The target was a DUF4440 domain-containing protein from Actinomycetes.

Target sequence: MVNPTGEQIALPTDPAELPAAFEQAFNSGSIEGIRQLFDPQAVRVLSPGHAQSGEQMWKAAAETLPERLPVKLSVRHIYTAGDTALMICDYVHEGTGPDGKHLRLEGTAADILRRGSDGVWRCLISNPPGTSRA

Starting minibinder sequence: SKREKLIKELEELLEKYKERFKEAGVDEAVVSEKGLWLMINGNIFPIKGAKKENIKNNPELKEEIAKLAKEFLEKYQKIMKKYA

Computed backbone of the complex, before any changes:
């Protein structure tokens, strides 16, 4: 039984705290932890012009998470307007790839964050492609 | 070894498809005797066993990418049979 006192994930009340919380949940392989960091209406961009939402999104994320390489996030900027923020964040996924060789994947995300009525900031639009063209 | 030769042939096949995958939006691809993995904007889309029927386990892939993967895997399977 999981301890309900929050030892899994501290939920961020400052948008700047979201990347560290995501790294911890992602790198521990916790789809439940990741999901707590996303708005109930969240959309995830998979490639330019192509996105998912809802339970289909979470099923796909859970199925792929064991194959994902550890991530490191480096925030460039966060622009906050009320309960909404734009986060520009560099990411690196790096480690041993599926073929046993070293693999490094990097990019820059442009994400929308939203503060919920509970005061917690969550990702509303996850956009790892950033400004990439289709 | 036989395994090393197999993997080399699979990687050579993938090299022939590399530009078409990039044009379709795949940032990086990896292949081995265990499968094909497509990396798209920080996401990994595994096609375990490199079987065409397992492409449907990734319903979120763009149709264009799925079609290209299917074409690749038809040739992949011919190489696998050569080393069976």
């Amino acid at each position: 039984m999981v301890n309900p006192t929050g030892e899994q994930i501290a939920l961020p009340t400052d948008p700047a705290e979201l990347p560290a919380a995501f790294e911890q949940a992602f790198n521990s392989g916790s789809i439940e932890g990741i999901r707590q960091l996303f708005d109930p209406q969240a959309v995830r961009v998979l490639s330019p012009g192509h996105a998912q939402s809802g339970e289909q999104m979470w099923k796909a994320a859970a199925e792929t998470l064991p194959e994902r390489l550890p991530v490191k996030l480096s925030v460039r900027h966060i622009y906050t307007a009320g309960d909404t923020a734009l986060m520009i964040c560099d990411y690196v996924h790096e480690g041993t790839g599926p073929d046993g060789k070293h693999l490094r994947l990097e990019g820059t995300a442009a994400d929308i964050l939203r503060r919920g009525s509970d005061g917690v900031w969550r990702c509303l639009i996850s956009n790892p492609p950033g400004t990439s063209r289709a | 070894s036989k395994r090393e030769k197999l993997i080399k042939e699979l990687e050579e096949l993938l090299e022939k498809y590399k530009e078409r995958f990039k044009e379709a939006g795949v940032d990086e691809a990896v292949v081995s005797e265990k499968g094909l993995w497509l990396m798209i904007n920080g996401n990994i889309f595994p096609i375990k066993g490199a079987k065409k029927e397992n492409i449907k386990n990734n319903p979120e892939l763009k149709e264009e990418i799925a079609k290209l993967a299917k074409e690749f895997l038809e040739k992949y399977q011919k190489i696998m049979k050569k080393y069976a």

All structures and binding effects described here were computed predictions, and experiments might show otherwise.

The first design, V30N, altered a valine in the binder's first strand that rested against target loop residues P98 and D99. Predicted binding was weaker. The binder could not be placed reliably, perhaps because a polar amide was a poor partner for the proline ring.

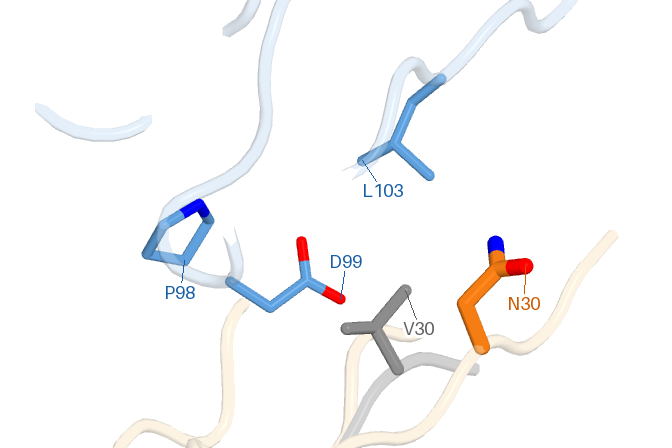
V30N beside target P98, D99 and L103, with the old side chain gray, the new one orange and target residues blue. In every panel, a dashed line is a polar contact in that particular model; a bond that most other predictions lack is treated as absent in the text.

Binder loop residue N41 touched target P128 and P129, and its backbone hydrogen-bonded to target Y91. N41P ranked about level with the start. Proline retained only the P129 contact, and binder G42 and N43 lost their bonds to target R68. New packing of binder I40 and F45 against target S47 and L46, respectively, may have compensated.

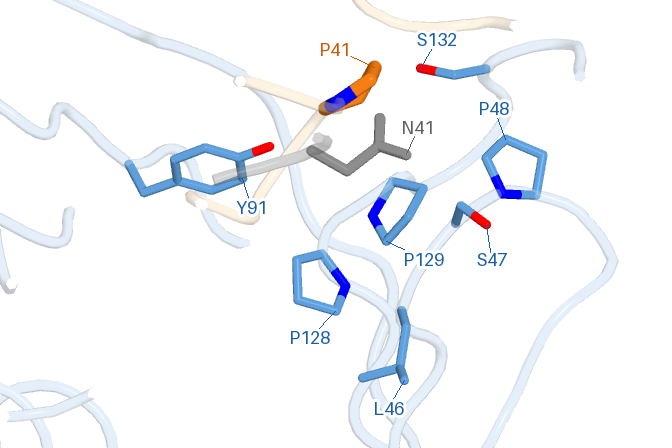
N41P among target L46, S47, Y91, P128 and P129.

I40S replaced a second-strand isoleucine that only grazed target L46 and S47. Predicted binding hardly changed. Serine made no lasting contact, suggesting that this position contributed little. Elsewhere, binder N41 lost its bond to target Y91, while binder E60 gained a salt bridge to target R44.

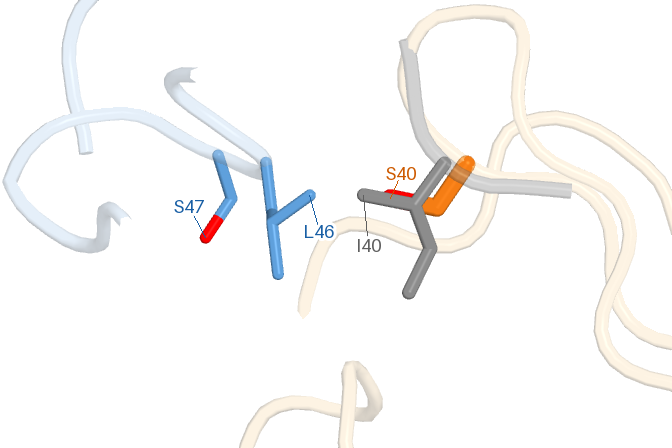
I40S near target L46 and S47.

N41D put a negative charge on the residue contacting target Y91, P128 and P129. The design ranked worse than the start and had no dependable binding arrangement. Aspartate resembles asparagine in shape, so the likely cost was removing water from a charged group beside nonpolar rings.

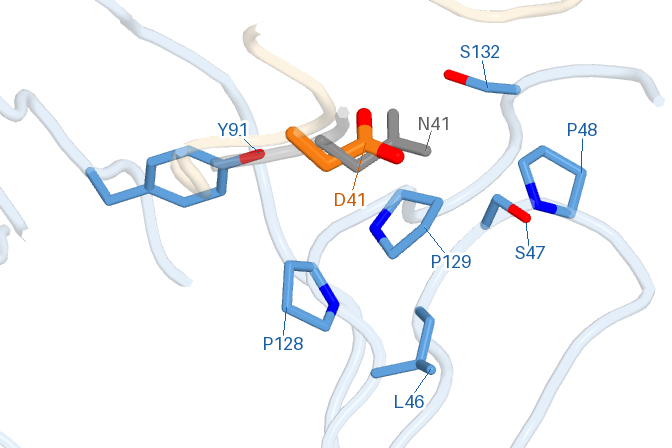
N41D with target Y91, P128 and P129.

In the binder's first strand, S32 had no persistent target contact. With S32T, predicted binding was stronger, and this became the working design. Threonine lay against target D99, and binder N43 gained a hydrogen bond to the backbone of target L46. The added methyl group probably supplied packing, while threonine's preference for strands may also have helped.

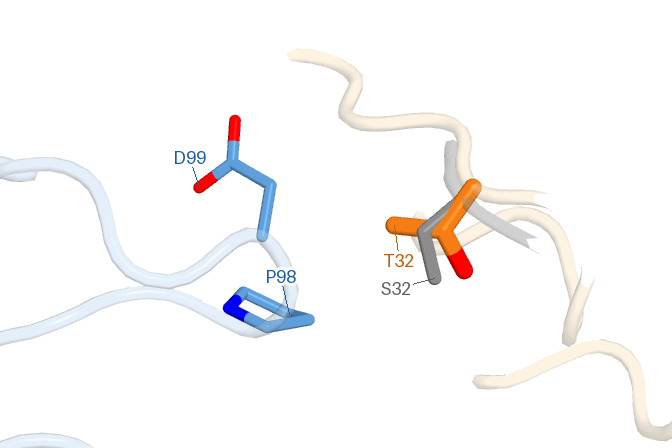
S32T beside target P98 and D99.

P46V exchanged a third-strand proline that leaned on target E67. It ranked worse than the working design. Valine still touched E67, but the backbone bonds from binder N41 and G42 to target Y91 and R68 disappeared. Proline's rigid ring may have helped position the strand and preceding loop.

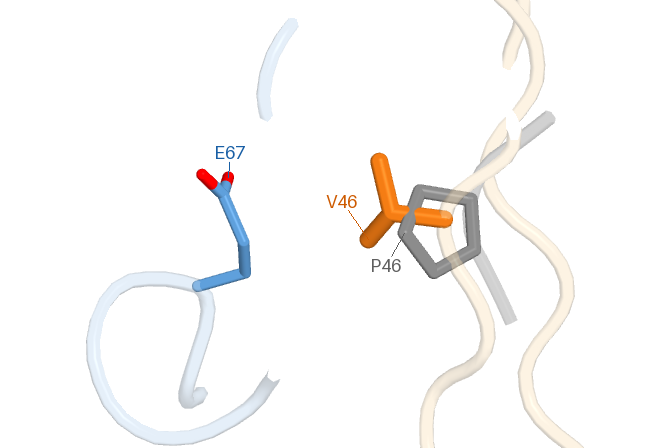
P46V next to target E67.

On the same strand, binder I44 rested against target R68. I44W made predicted binding far weaker, leaving the binder's placement uncertain. The bulky indole probably could not fit the space beside the arginine.

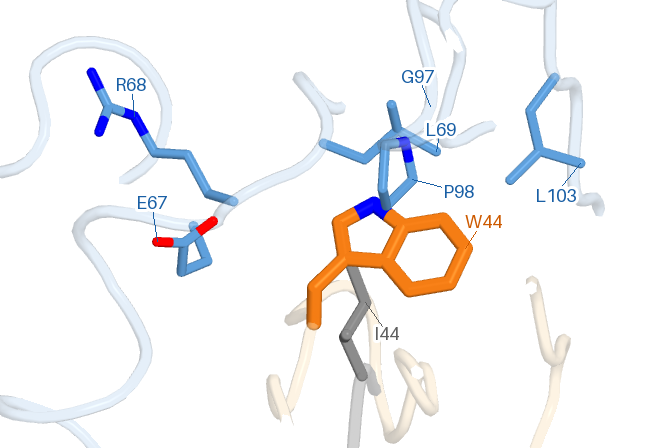
I44W among target E67, R68, L69 and P98.

L61D changed a binder loop leucine that made only glancing contact with target H50. The design ranked far worse, and no reliable complex emerged. So slight a contact did not explain the loss; leucine may instead have supported the binder's own loop.

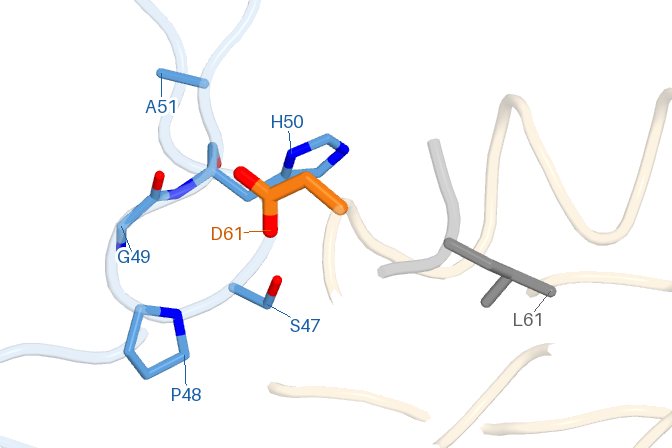
L61D near target G49, H50 and A51, with the variant overlaid on the earlier design's pose.

E11Q neutralized a first-helix glutamate that formed a salt bridge with target K101 but also sat near the negative charge of target D99. The ranking was essentially unchanged. Glutamine just brushed K101, and the loss of an attraction plausibly cancelled the relief of a repulsion.

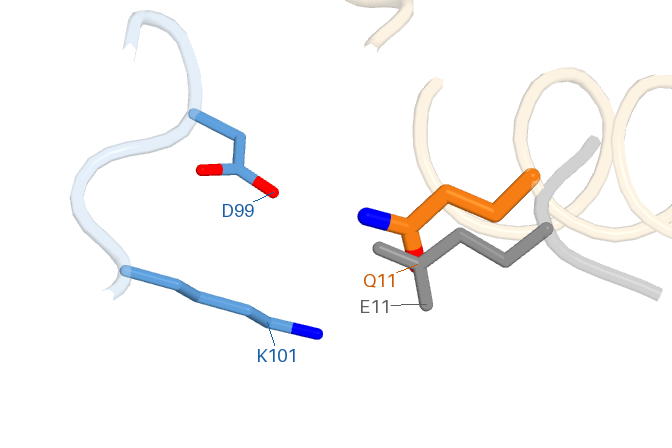
E11Q with target D99 and K101.

The threonine lying against target D99 was next replaced in T32E. Predicted binding became much weaker, with no trustworthy placement on the target. Glutamate was longer than either serine or threonine, and its charge was probably repelled by D99.

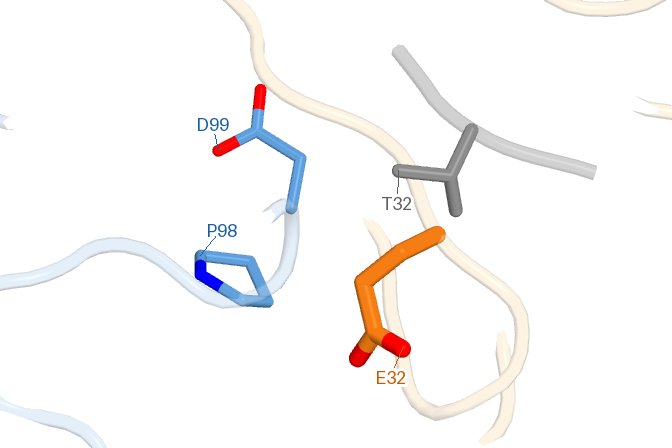
T32E beside target P98 and D99.

I44K substituted lysine for the isoleucine adjoining target R68. This design ranked far worse. Lysine found no stable partner, and binder N41 and N43 lost their hydrogen bonds to target Y91 and L46. A long, positive side chain presumably both sacrificed packing and repelled the arginine.

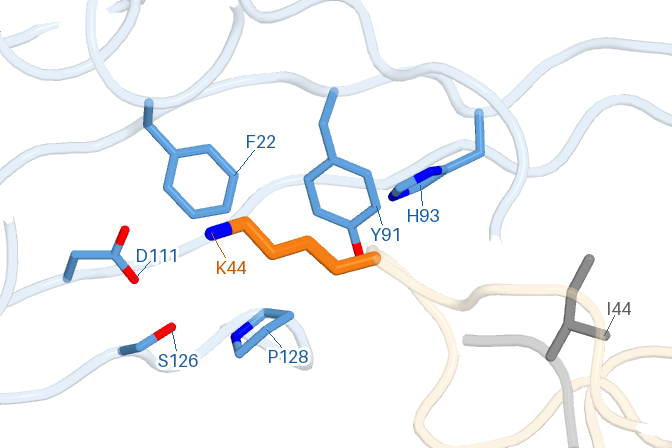
I44K with target Y91, H93, D111 and P128, the old binder overlaid on the new pose.

V30Y introduced an aromatic ring where valine met target P98 and D99. Much weaker predicted binding followed, and the complex was poorly defined. Together with V30N, this suggested a need for a side chain both compact and nonpolar.

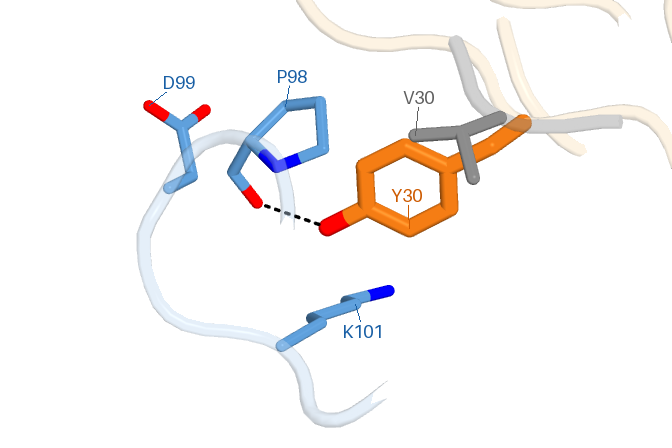
V30Y near target P98, D99 and K101.

Binder loop residue E60 contacted target L46 and Q52 and bonded through its backbone to target H50. E60T left the ranking much as it was and was not retained. Threonine kept the H50 bond and touched target L46 and A60. The tolerance probably arose because a backbone bond does not require a particular side chain.

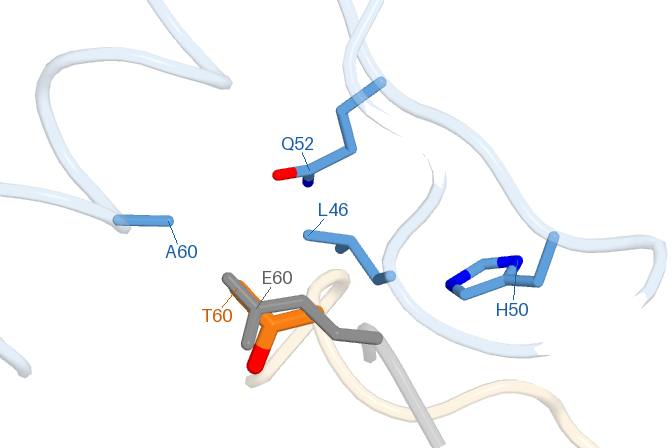
E60T among target L46, H50, Q52 and A60.

N41V replaced the asparagine that, in the working design, bonded to target Y91 and touched target P129. Predicted binding weakened. Valine met target P128 and P129, but the Y91 bond vanished, as did contacts from binder G42, N43 and I44 to target R68 and L46. Branching near the backbone may have disturbed the loop without the compensating packing seen with proline.

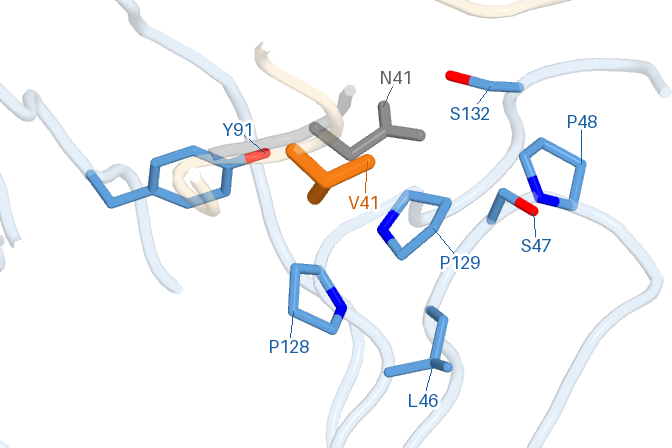
N41V beside target Y91, P128 and P129.

I44V shortened the side chain against target R68 by one carbon. The design ranked better, and the substitution joined S32T in the working design. Valine touched both target E67 and R68, while binder N43 traded its bond to target L46 for packing against R68. Unlike tryptophan or lysine, a smaller nonpolar residue apparently let the strand settle against the target.

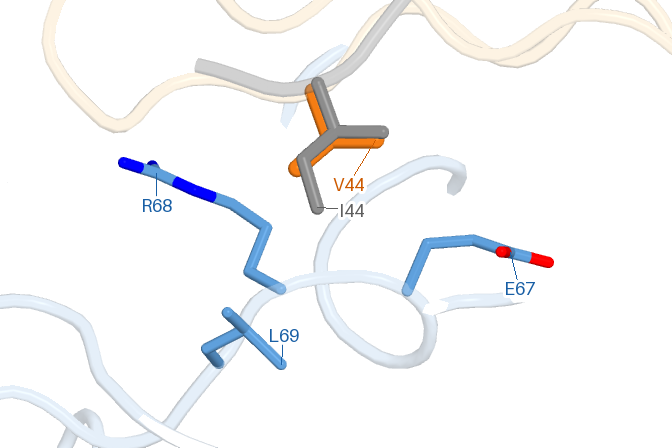
I44V with target E67, R68 and L69.

In the binder's second strand, W37 hydrogen-bonded to target E67 and lay against target P98. W37Y ranked far worse than the new working design. Tyrosine preserved the P98 contact but not the bond, and binder E28 lost contact with target L105. The indole's link to E67 therefore seemed important in this background.

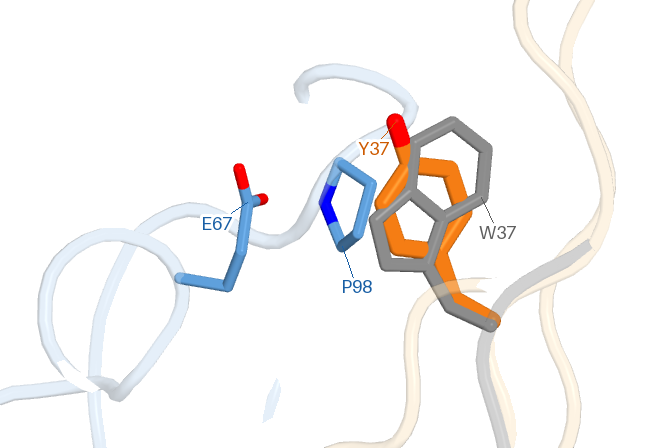
W37Y near target E67 and P98.

Nearby, binder M39 touched target P98, L103 and L105. Predicted binding was stronger with M39Y, which was carried forward. Tyrosine contacted both leucines, although the P98 contact and some others, including a backbone bond from binder P59 to target H50, were lost. A rigid ring may have covered the leucines better than flexible methionine, but the contacts alone did not account for the gain.

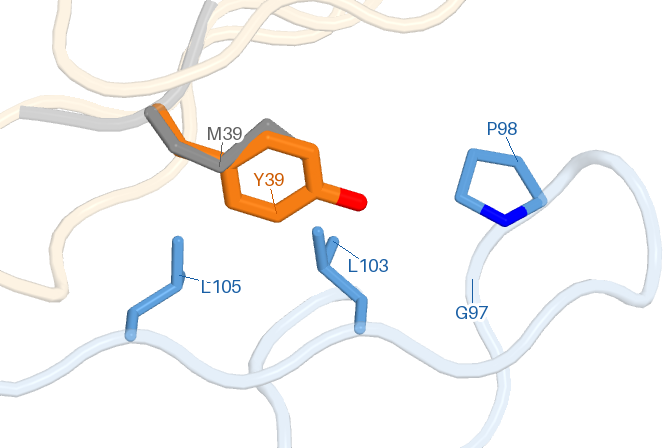
M39Y among target P98, L103 and L105.

W37Y was then made with binder Y39 present, again replacing the tryptophan that bonded to target E67 and touched target P98. This time the ranking barely moved, and the working design kept tryptophan. Binder Y37 rested against both target residues, while Y39 reached P98 and hydrogen-bonded to the backbone of E67. Y39 thus appeared to supply a polar link that methionine could not.

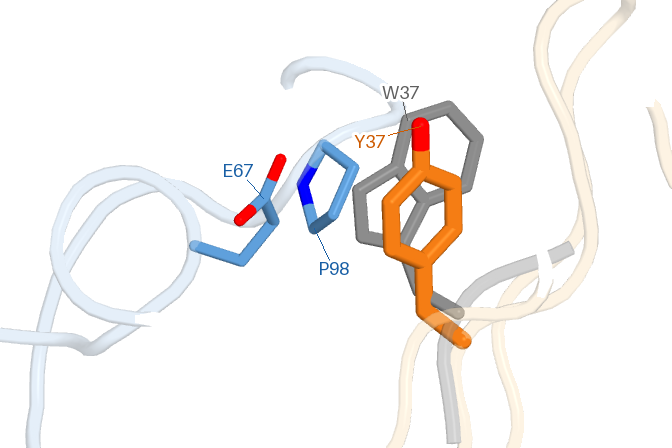
W37Y beside target E67 and P98.

The best design overall carried S32T/M39Y/I44V, ranked far better than the start and had a confidently modelled interface.

Final sequence: SKREKLIKELEELLEKYKERFKEAGVDEAVVTEKGLWLYINGNVFPIKGAKKENIKNNPELKEEIAKLAKEFLEKYQKIMKKYA

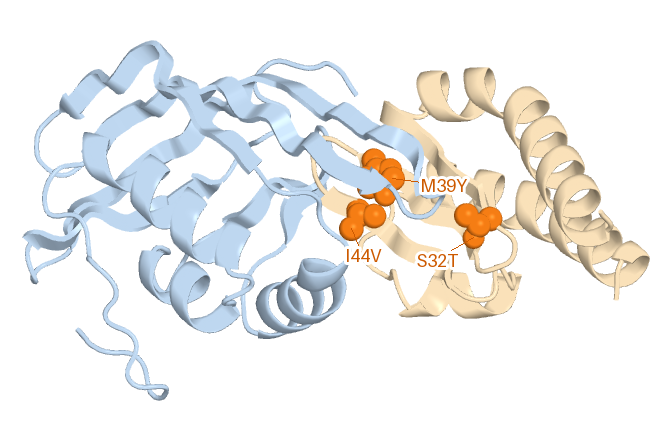
The final complex, with the target pale blue, the binder pale orange and side chains differing from the start as orange spheres.

Overall, the predictions favored binder strands fitted closely to two target patches. Against target P98, D99, L103 and L105, they preferred compact, nonpolar valine at binder position 30, small, branched threonine at 32 and aromatic tyrosine at 39. Against target E67 and R68, they preferred small, nonpolar valine at 44, with proline retained at 46 and binder K48 providing a salt bridge. Binder W37 spanned the patches, and tyrosine matched it only when Y39 was present.

In the modelled complex, binder G42 and N43 added hydrogen bonds to target R68, N43 also reached target R44, and the backbone of binder E60 held target H50. Binder position 41 accepted asparagine or proline, whereas 11, 40 and 60 each tolerated the substitution tried. The predictions argued against large rings at 30 or 44, asparagine at 30, valine at 41 or 46, aspartate at 41 or 61, and new charges at 32 or 44 facing like charges on the target.